# Fitting a helix to a DUF995 surface

How can a small protein cover an aromatic patch while also accommodating the acidic and basic side chains around it? That is the problem posed by this site on a DUF995 domain-containing protein from Caulobacteraceae. Every structure and outcome here is computed, and none comes from an experiment.

Target: MLPMIFALALSAAPAPQSNAMGGDWVVDLSAKESEPYFKGMSLVLEADGRVTGSFYDSAIEAGRWREARGRTCVSFRTSEGKGPYHTSACLKGGAVEGQTWAEHRNFVFVWNARRATPADRAAPWW

Starting binder, 88 residues: GIQEFKEELLEVLKEFEELDAAPKIDEEKVKELIRIADETYLQIIHAKAEYEESGNGEEEVKMLKELIELYEATKAVGKFVLRKAQNQ

Folding the sequences together gives this model.
């Protein structure tokens, strides 16, 4: 008789998101509508104020979030190779509005993001 | 500017060739170089759109279109090297 199966799920699924800004987003970096350019963003907003995840194929570092003045916003760094990218973004309605400053490139890109679908997550640019 | 974009893509391409020739390919370096090329492409497409809207940037647009072709070639090399690294 076998009463108990000791099943350890070693891979922890991410905790359910308790903040509406959490989850997977498609960031629209297109310069114009006829030439679309998208990148994935995945956000985990932790109860202790940390943000983890990824943006633009890079891990999020030093991510923080706050809810204040009627909005939820994140700030975080990504960095690979050439230098840091600094992102600030806020949830507005069902979308995210943000900007990313690449000081080492003397460039800022201003973007919007929408919720990712399963098809988006299967795309080659994800 | 435009010359800096070209220099960066050519440097990335050179580094892909060096990685491809190495006894063991550093997969994480390949991924980093792909990201660098993609970030340069982002600047290229925004610069091109800006010149197109100015009405006075016909030569710059032509140069930036050529850089998009260079990016596509660079990216193709990067994908090849990445696949090779993942199969070694």
């Amino acid at each position: 008789m076998l009463p108990m199966i000791f099943a350890l799920a070693l891979s922890a699924a991410p905790a359910p998101q308790s903040n509406a800004m959490g989850g997977d987003w498609v960031v629209d970096l297109s310069a114009k509508e006829s030439e679309p350019y998208f990148k994935g963003m995945s956000l985990v907003l932790e109860a202790d104020g940390r943000v983890t995840g990824s943006f633009y194929d890079s891990a999020i570092e030093a991510g923080r979030w706050r809810e204040a003045r009627g909005r939820t916003c994140v700030s975080f760094r990504t960095s690979e190779g050439k230098g840091p990218y600094h992102t600030s973004a806020c949830l507005k309605g069902g979308a995210v509005e943000g900007q990313t400053w690449a000081e080492h490139r003397n460039f800022v890109f201003v973007w919007n993001a929408r919720r990712a679908t399963p098809a988006d997550r299967a795309a080659p640019w994800w | 500017g435009i010359q800096e974009f070209k220099e960066e893509l050519l440097e990335v391409l050179k580094e892909f060739e060096e990685l491809d020739a190495a006894p063991k390919i550093d997969e994480e370096k390949v991924k980093e170089l792909i990201r660098i090329a993609d970030e340069t492409y982002l600047q290229i497409i925004h610069a091109k759109a800006e010149y197109e809207e100015s009405g006075n940037g016909e030569e710059e647009v032509k140069m930036l279109k050529e850089l998009i072709e260079l990016y596509e070639a660079t990216k193709a090399v990067g994908k090849f090297v990445l696949r090779k690294a993942q199969n070694q």

The binder's second helix lies across target Y37, Y56, Y85, F107 and F109, with target K32, E35, K39, D57, E80, K82 and R105 nearby. Replacements are always in the binder, and in this helix unless stated otherwise. Each design modifies the incumbent, the best binder so far, and is compared with it.

## Design 1

What does E32D/Q43K/K48I do to the starting binder?

Prediction: It is predicted to bind far more weakly, with no reliable pose. Binder Q43 originally hydrogen-bonds to target R105, so lysine there may bring repulsion. Isoleucine also cannot keep binder K48's salt bridge to target E35.

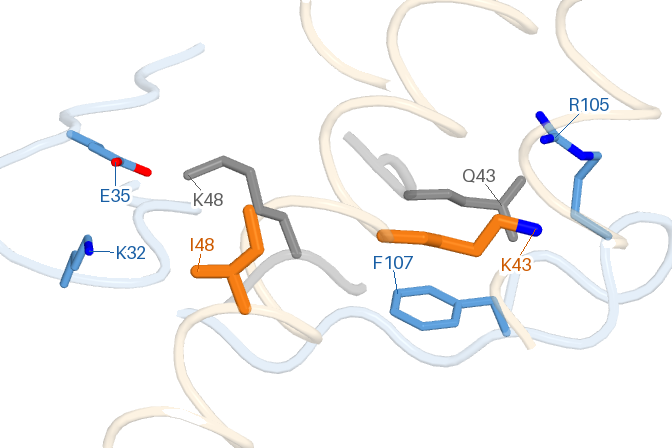
Q43K and K48I near target K32, E35, R105 and F107, with old side chains gray, new ones orange and target residues blue. Dashes in these pictures mark polar contacts in a single prediction; only those that persist from model to model count as bonds in the text.

## Design 2

How does E32L/E39M/L42D fare?

Prediction: Predicted affinity falls steeply, and the placement becomes uncertain. Binder L42 rests against target L29, Y37, F107 and F109, where burying an aspartate is probably costly, though the other replacements may contribute.

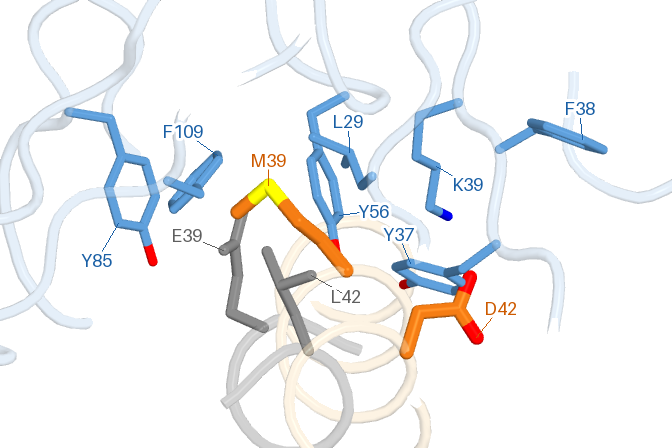
E39M and L42D, overlaid on the earlier pose, near target L29, Y37, Y56 and F109.

## Design 3

What follows from E39W/L42M/H46Y?

Prediction: The combination is predicted to be beneficial and becomes the incumbent. Binder E39 touches target Y56 and Y85, while tryptophan also reaches E80, R105 and F109. Binder M42 trades target F107 for Y56. Binder Y46 keeps histidine's hydrogen bond to the target L29 backbone and adds one to S30. Broader packing may explain the gain, but no replacement is isolated.

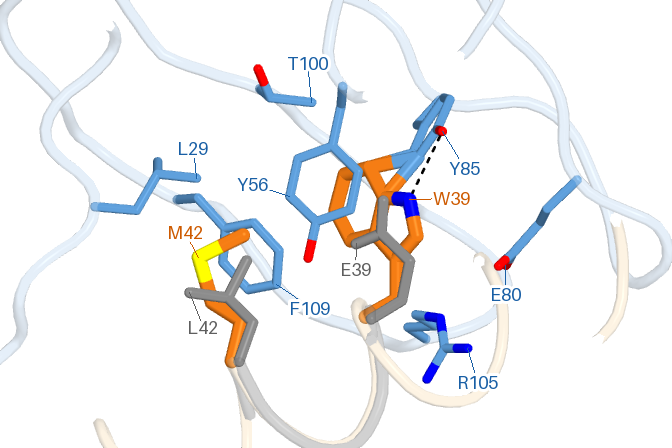
E39W and L42M among target L29, Y56, Y85, R105 and F109.

## Design 4

What is the effect of E8D/E32F/I45T?

Prediction: It is predicted to be severely damaging, leaving no dependable pose. Threonine offers less nonpolar surface than binder I45 does to target A31 and Y37. Binder E8, in the first helix, also shortens, and a bulky ring arrives beside target G81.

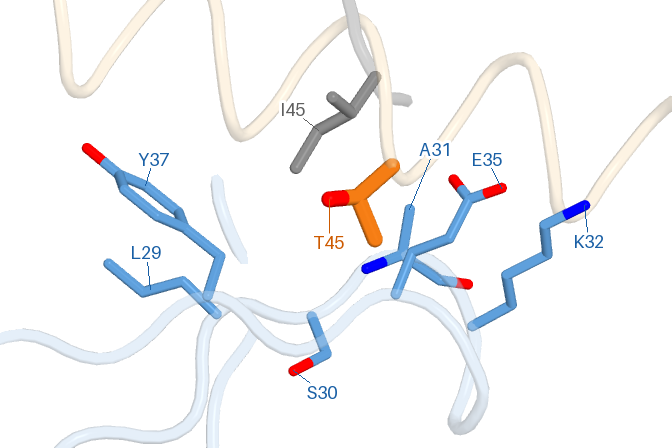
I45T, overlaid on the earlier pose, near target A31 and Y37.

## Design 5

Where does E8D/Y41K/K48R lead?

Prediction: This design is predicted to bind much more weakly. Binder D8 retains the salt bridges to target K82 and R105, and binder R48 the one to target E35. Binder K41, however, only grazes target Y37, so losing tyrosine's ring packing is a plausible cause.

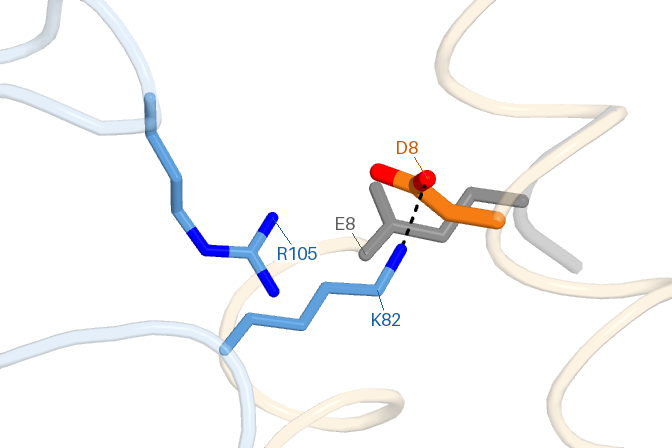
E8D beside target K82 and R105.

## Design 6

How does the binder respond to I45D/K48H/E52R?

Prediction: Predicted affinity falls sharply, and no convincing complex emerges. Aspartate puts a charge where binder I45 meets target A31 and Y37. Binder K48 and E52 pair with target E35 and K32 respectively, and the replacements probably disrupt both pairs.

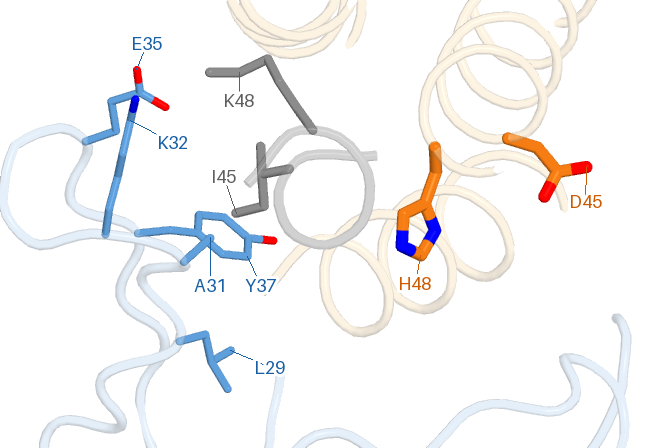
I45D and K48H, overlaid on the earlier pose, near target A31, K32, E35 and Y37.

## Design 7

What happens with E8D/Y46L/K48S?

Prediction: The set is predicted to be strongly deleterious, with the pose unresolved. Leucine lacks the hydroxyl that binder Y46 can offer the target backbone at L29 and S30, and serine cannot form a salt bridge with target E35. Either could matter.

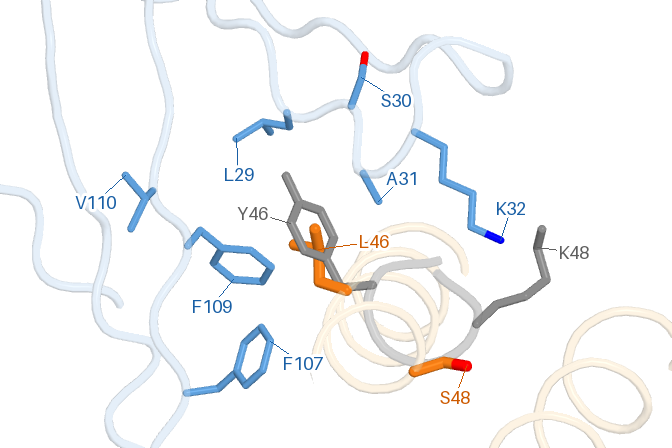
Y46L and K48S near target L29, S30, K32 and F107.

## Design 8

What does W39L/Q43W/Y46I change?

Prediction: Much weaker binding is predicted. Binder L39 covers less of the target than tryptophan. Binder W43 gains packing and a hydrogen bond to target Y85 but gives up glutamine's bonds to target R105, while binder I46 loses those to the L29 and S30 backbone. The new nonpolar contacts apparently do not compensate.

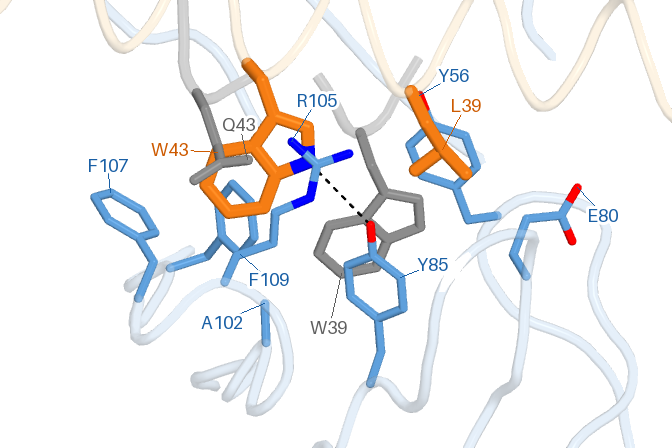
W39L and Q43W among target Y56, Y85, R105 and F107.

## Design 9

What comes of I36R/W39A?

Prediction: Predicted affinity rises, making this the incumbent. Binder R36 keeps isoleucine's contacts with target E80 and K82, despite sharing the lysine's charge, while binder A39 touches only target R105. Neighboring binder R35 gains hydrogen bonds to the target backbone at D57 and S79. The smaller residue may let the helix settle differently; tryptophan's broad packing is evidently dispensable here.

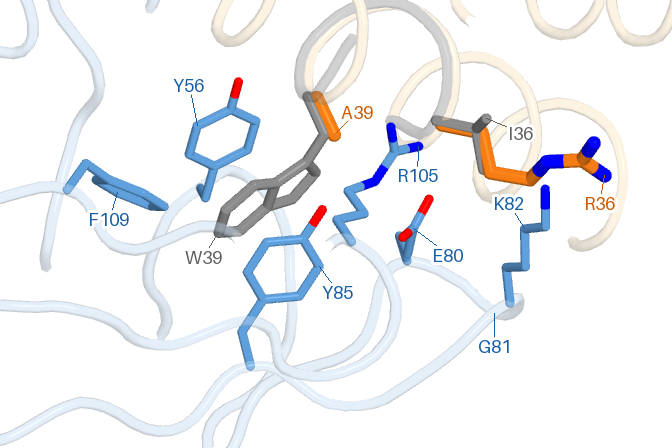
W39A and I36R near target Y56, E80, K82 and R105.

## Design 10

How does R35S/M42I/K48A compare?

Prediction: It is predicted to bind far more weakly. Binder S35 loses arginine's hydrogen bonds to the target backbone, and binder A48 loses the salt bridge to target E35. Binder I42 still meets the aromatic patch, so the missing polar contacts may be responsible.

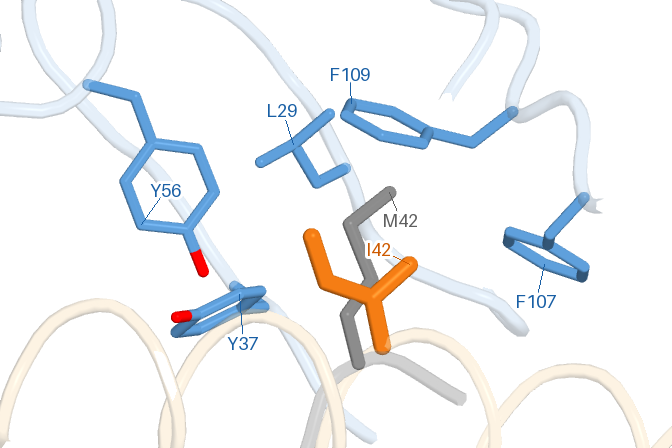
M42I among target L29, Y37, Y56, F107 and F109.

## Design 11

What results from Y41F/M42I/Y46R?

Prediction: A large fall in affinity is predicted, without a trustworthy pose. Arginine introduces charge where binder Y46 lies against target A31 and F107. Branched isoleucine may also suit position 42 poorly, and the effect of removing binder Y41's hydroxyl cannot be separated.

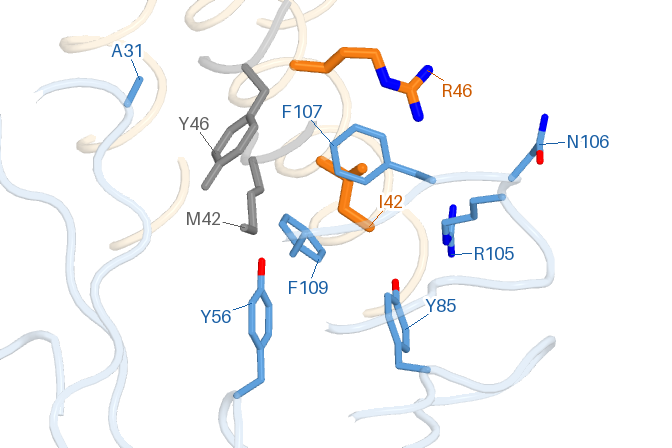
M42I and Y46R near target A31, Y56, F107 and F109.

## Design 12

What does E32D/R36L do?

Prediction: The pair is predicted to be damaging. Both binder positions lose contact with target E80, and binder R35 loses its hydrogen bond to the target S79 backbone. A looser hold on this region may outweigh removing the like charge beside target K82.

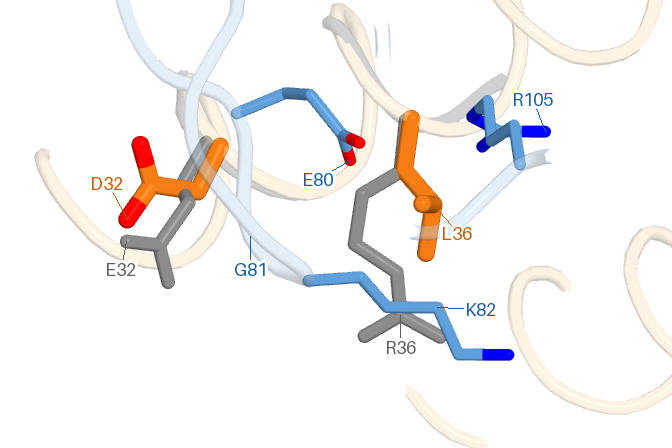
R36L and E32D beside target E80, G81 and K82.

## Design 13

How does E32A/A49V turn out?

Prediction: Predicted affinity falls. Binder A32 scarcely reaches target E80 and G81, which glutamate lies against. Binder V49 makes fuller contact than alanine, with target A31 and K32, but that either fails to compensate or is itself unfavorable.

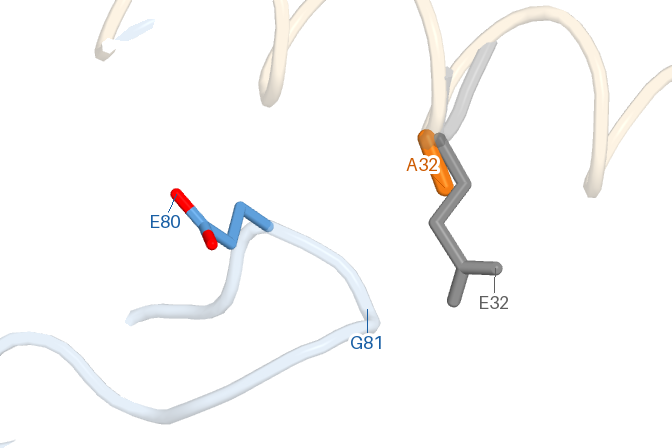
E32A beside target E80 and G81.

## Design 14

What is expected of R35F/D38V?

Prediction: The pair is predicted to be highly deleterious, and the pose is uncertain. Phenylalanine cannot supply binder R35's side-chain hydrogen bonds, and valine cannot keep binder D38's salt bridge to target K39. This polar edge probably suits nonpolar groups badly.

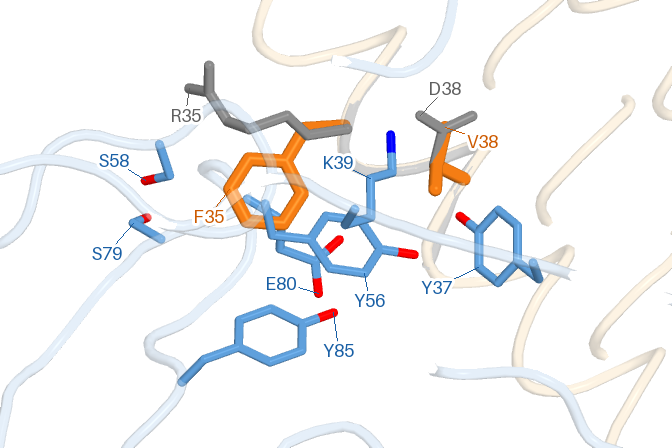
R35F and D38V, overlaid on the earlier pose, near target K39, Y56, S79 and E80.

## Design 15

How does M42K/Q43F/K48Y perform?

Prediction: It is predicted to bind much more weakly. Binder K42 finds a salt bridge with target E80 but abandons methionine's contacts with target L29, Y37 and F107. Binder F43 packs widely without glutamine's hydrogen bond to target R105, and binder Y48 loses the pairing with target E35. These losses seem to dominate.

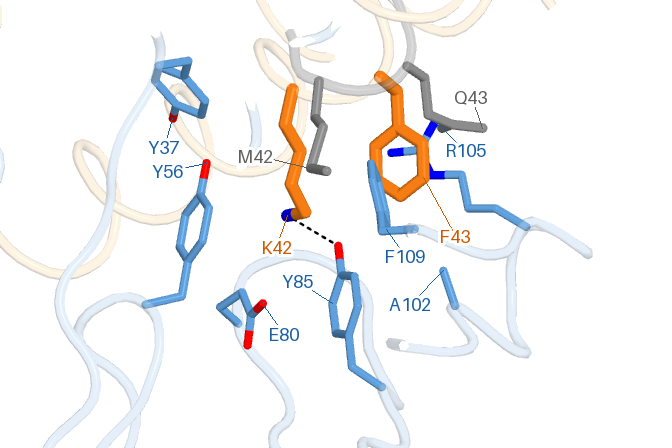
M42K and Q43F among target Y37, E80, Y85, R105 and F109.

## Design 16

What follows from F16L/T40V/M42L?

Prediction: This design is predicted to bind more tightly and becomes the incumbent. Position 16, in the first helix, has no stable target contact before or after. Binder V40 gives up threonine's hydrogen bond to target R105, and the restored L42 meets target Y37, F107 and F109 but not L29. Binder R36 gains a backbone-to-backbone hydrogen bond with target E80. A subtle reseating is possible, but the contacts do not clearly explain the gain.

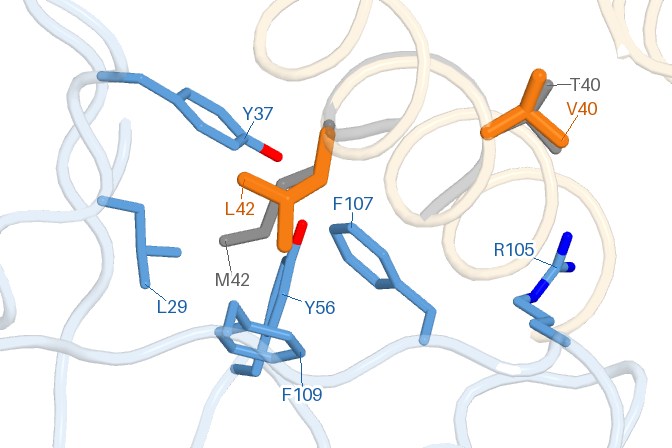
M42L and T40V near target Y37, R105, F107 and F109.

## Design 17

What is the effect of R35L/Q43M/K48E?

Prediction: Weaker binding is predicted. Binder L35 and M43 still pack against the target but lose their predecessors' hydrogen bonds, to the S79 backbone and to R105 respectively. Binder E48 faces target E35, probably turning attraction into repulsion.

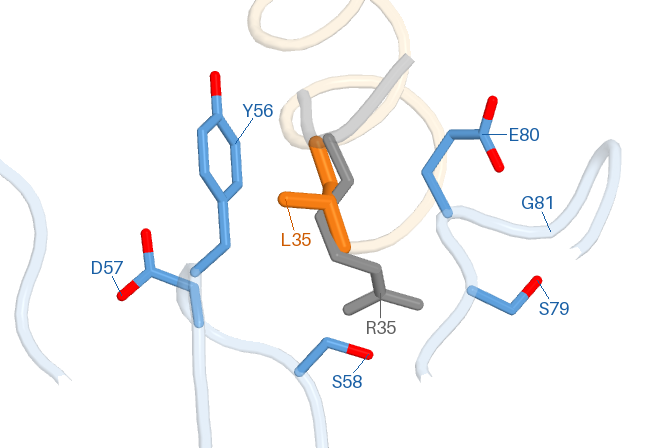
R35L near target Y56, D57, S79 and E80.

## Design 18

How does E8Q/I45M/Y46V fare?

Prediction: Predicted affinity falls greatly, with no credible pose. Glutamine lacks the charge that pairs binder E8 with target K82 and R105. Valine lacks binder Y46's reach and hydroxyl, and methionine changes the shape presented to target A31 and Y37. Any of these could contribute.

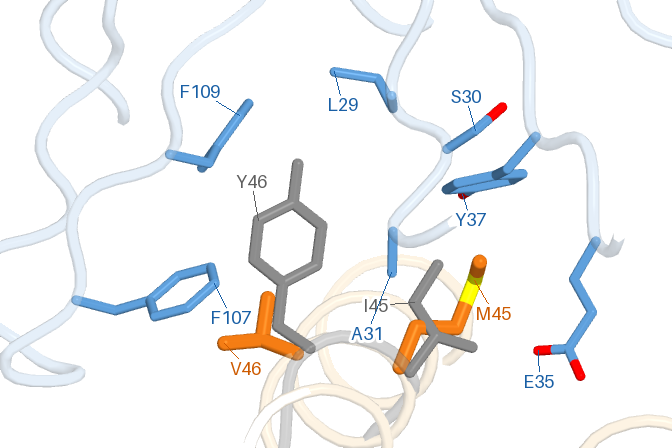
Y46V and I45M, overlaid on the earlier pose, near target L29, A31, Y37 and F107.

## What the target wants

Design 16 is the best overall, predicted to bind far more tightly than the starting binder through a confidently modelled interface. Its net replacements are F16L/I36R/E39A/T40V/H46Y.

Final binder: GIQEFKEELLEVLKELEELDAAPKIDEEKVKELIRRADAVYLQIIYAKAEYEESGNGEEEVKMLKELIELYEATKAVGKFVLRKAQNQ

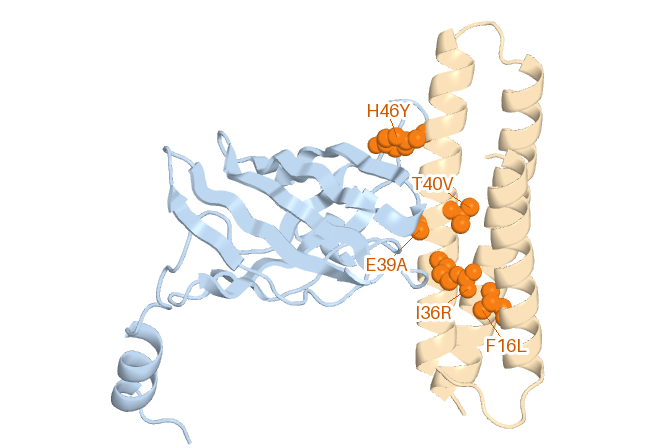
The final complex, with the target pale blue, the binder pale orange and side chains that differ from the start as orange spheres.

Because replacements come in groups, individual preferences remain inferences. The predictions favor an uncharged center on the second helix: leucine or methionine at 42 against target Y37 and F109, with binder Y41 and I45 also covering target Y37. Tyrosine suits position 46, combining packing on target F107 with a backbone hydrogen bond. Position 39 can be small.

Around that center, they favor long or charged polar side chains: binder R35, R36 and E32 along target S79 to K82, and binder Q43 bonding to target R105. Binder E8 pairs with target K82 and R105, binder D38 with target K39, binder K48 with target E35, and binder E52 with target K32.

The predictions argue against charge at binder positions 41, 42, 45 and 46, and against trading the surrounding hydrogen bonds and salt bridges for nonpolar bulk.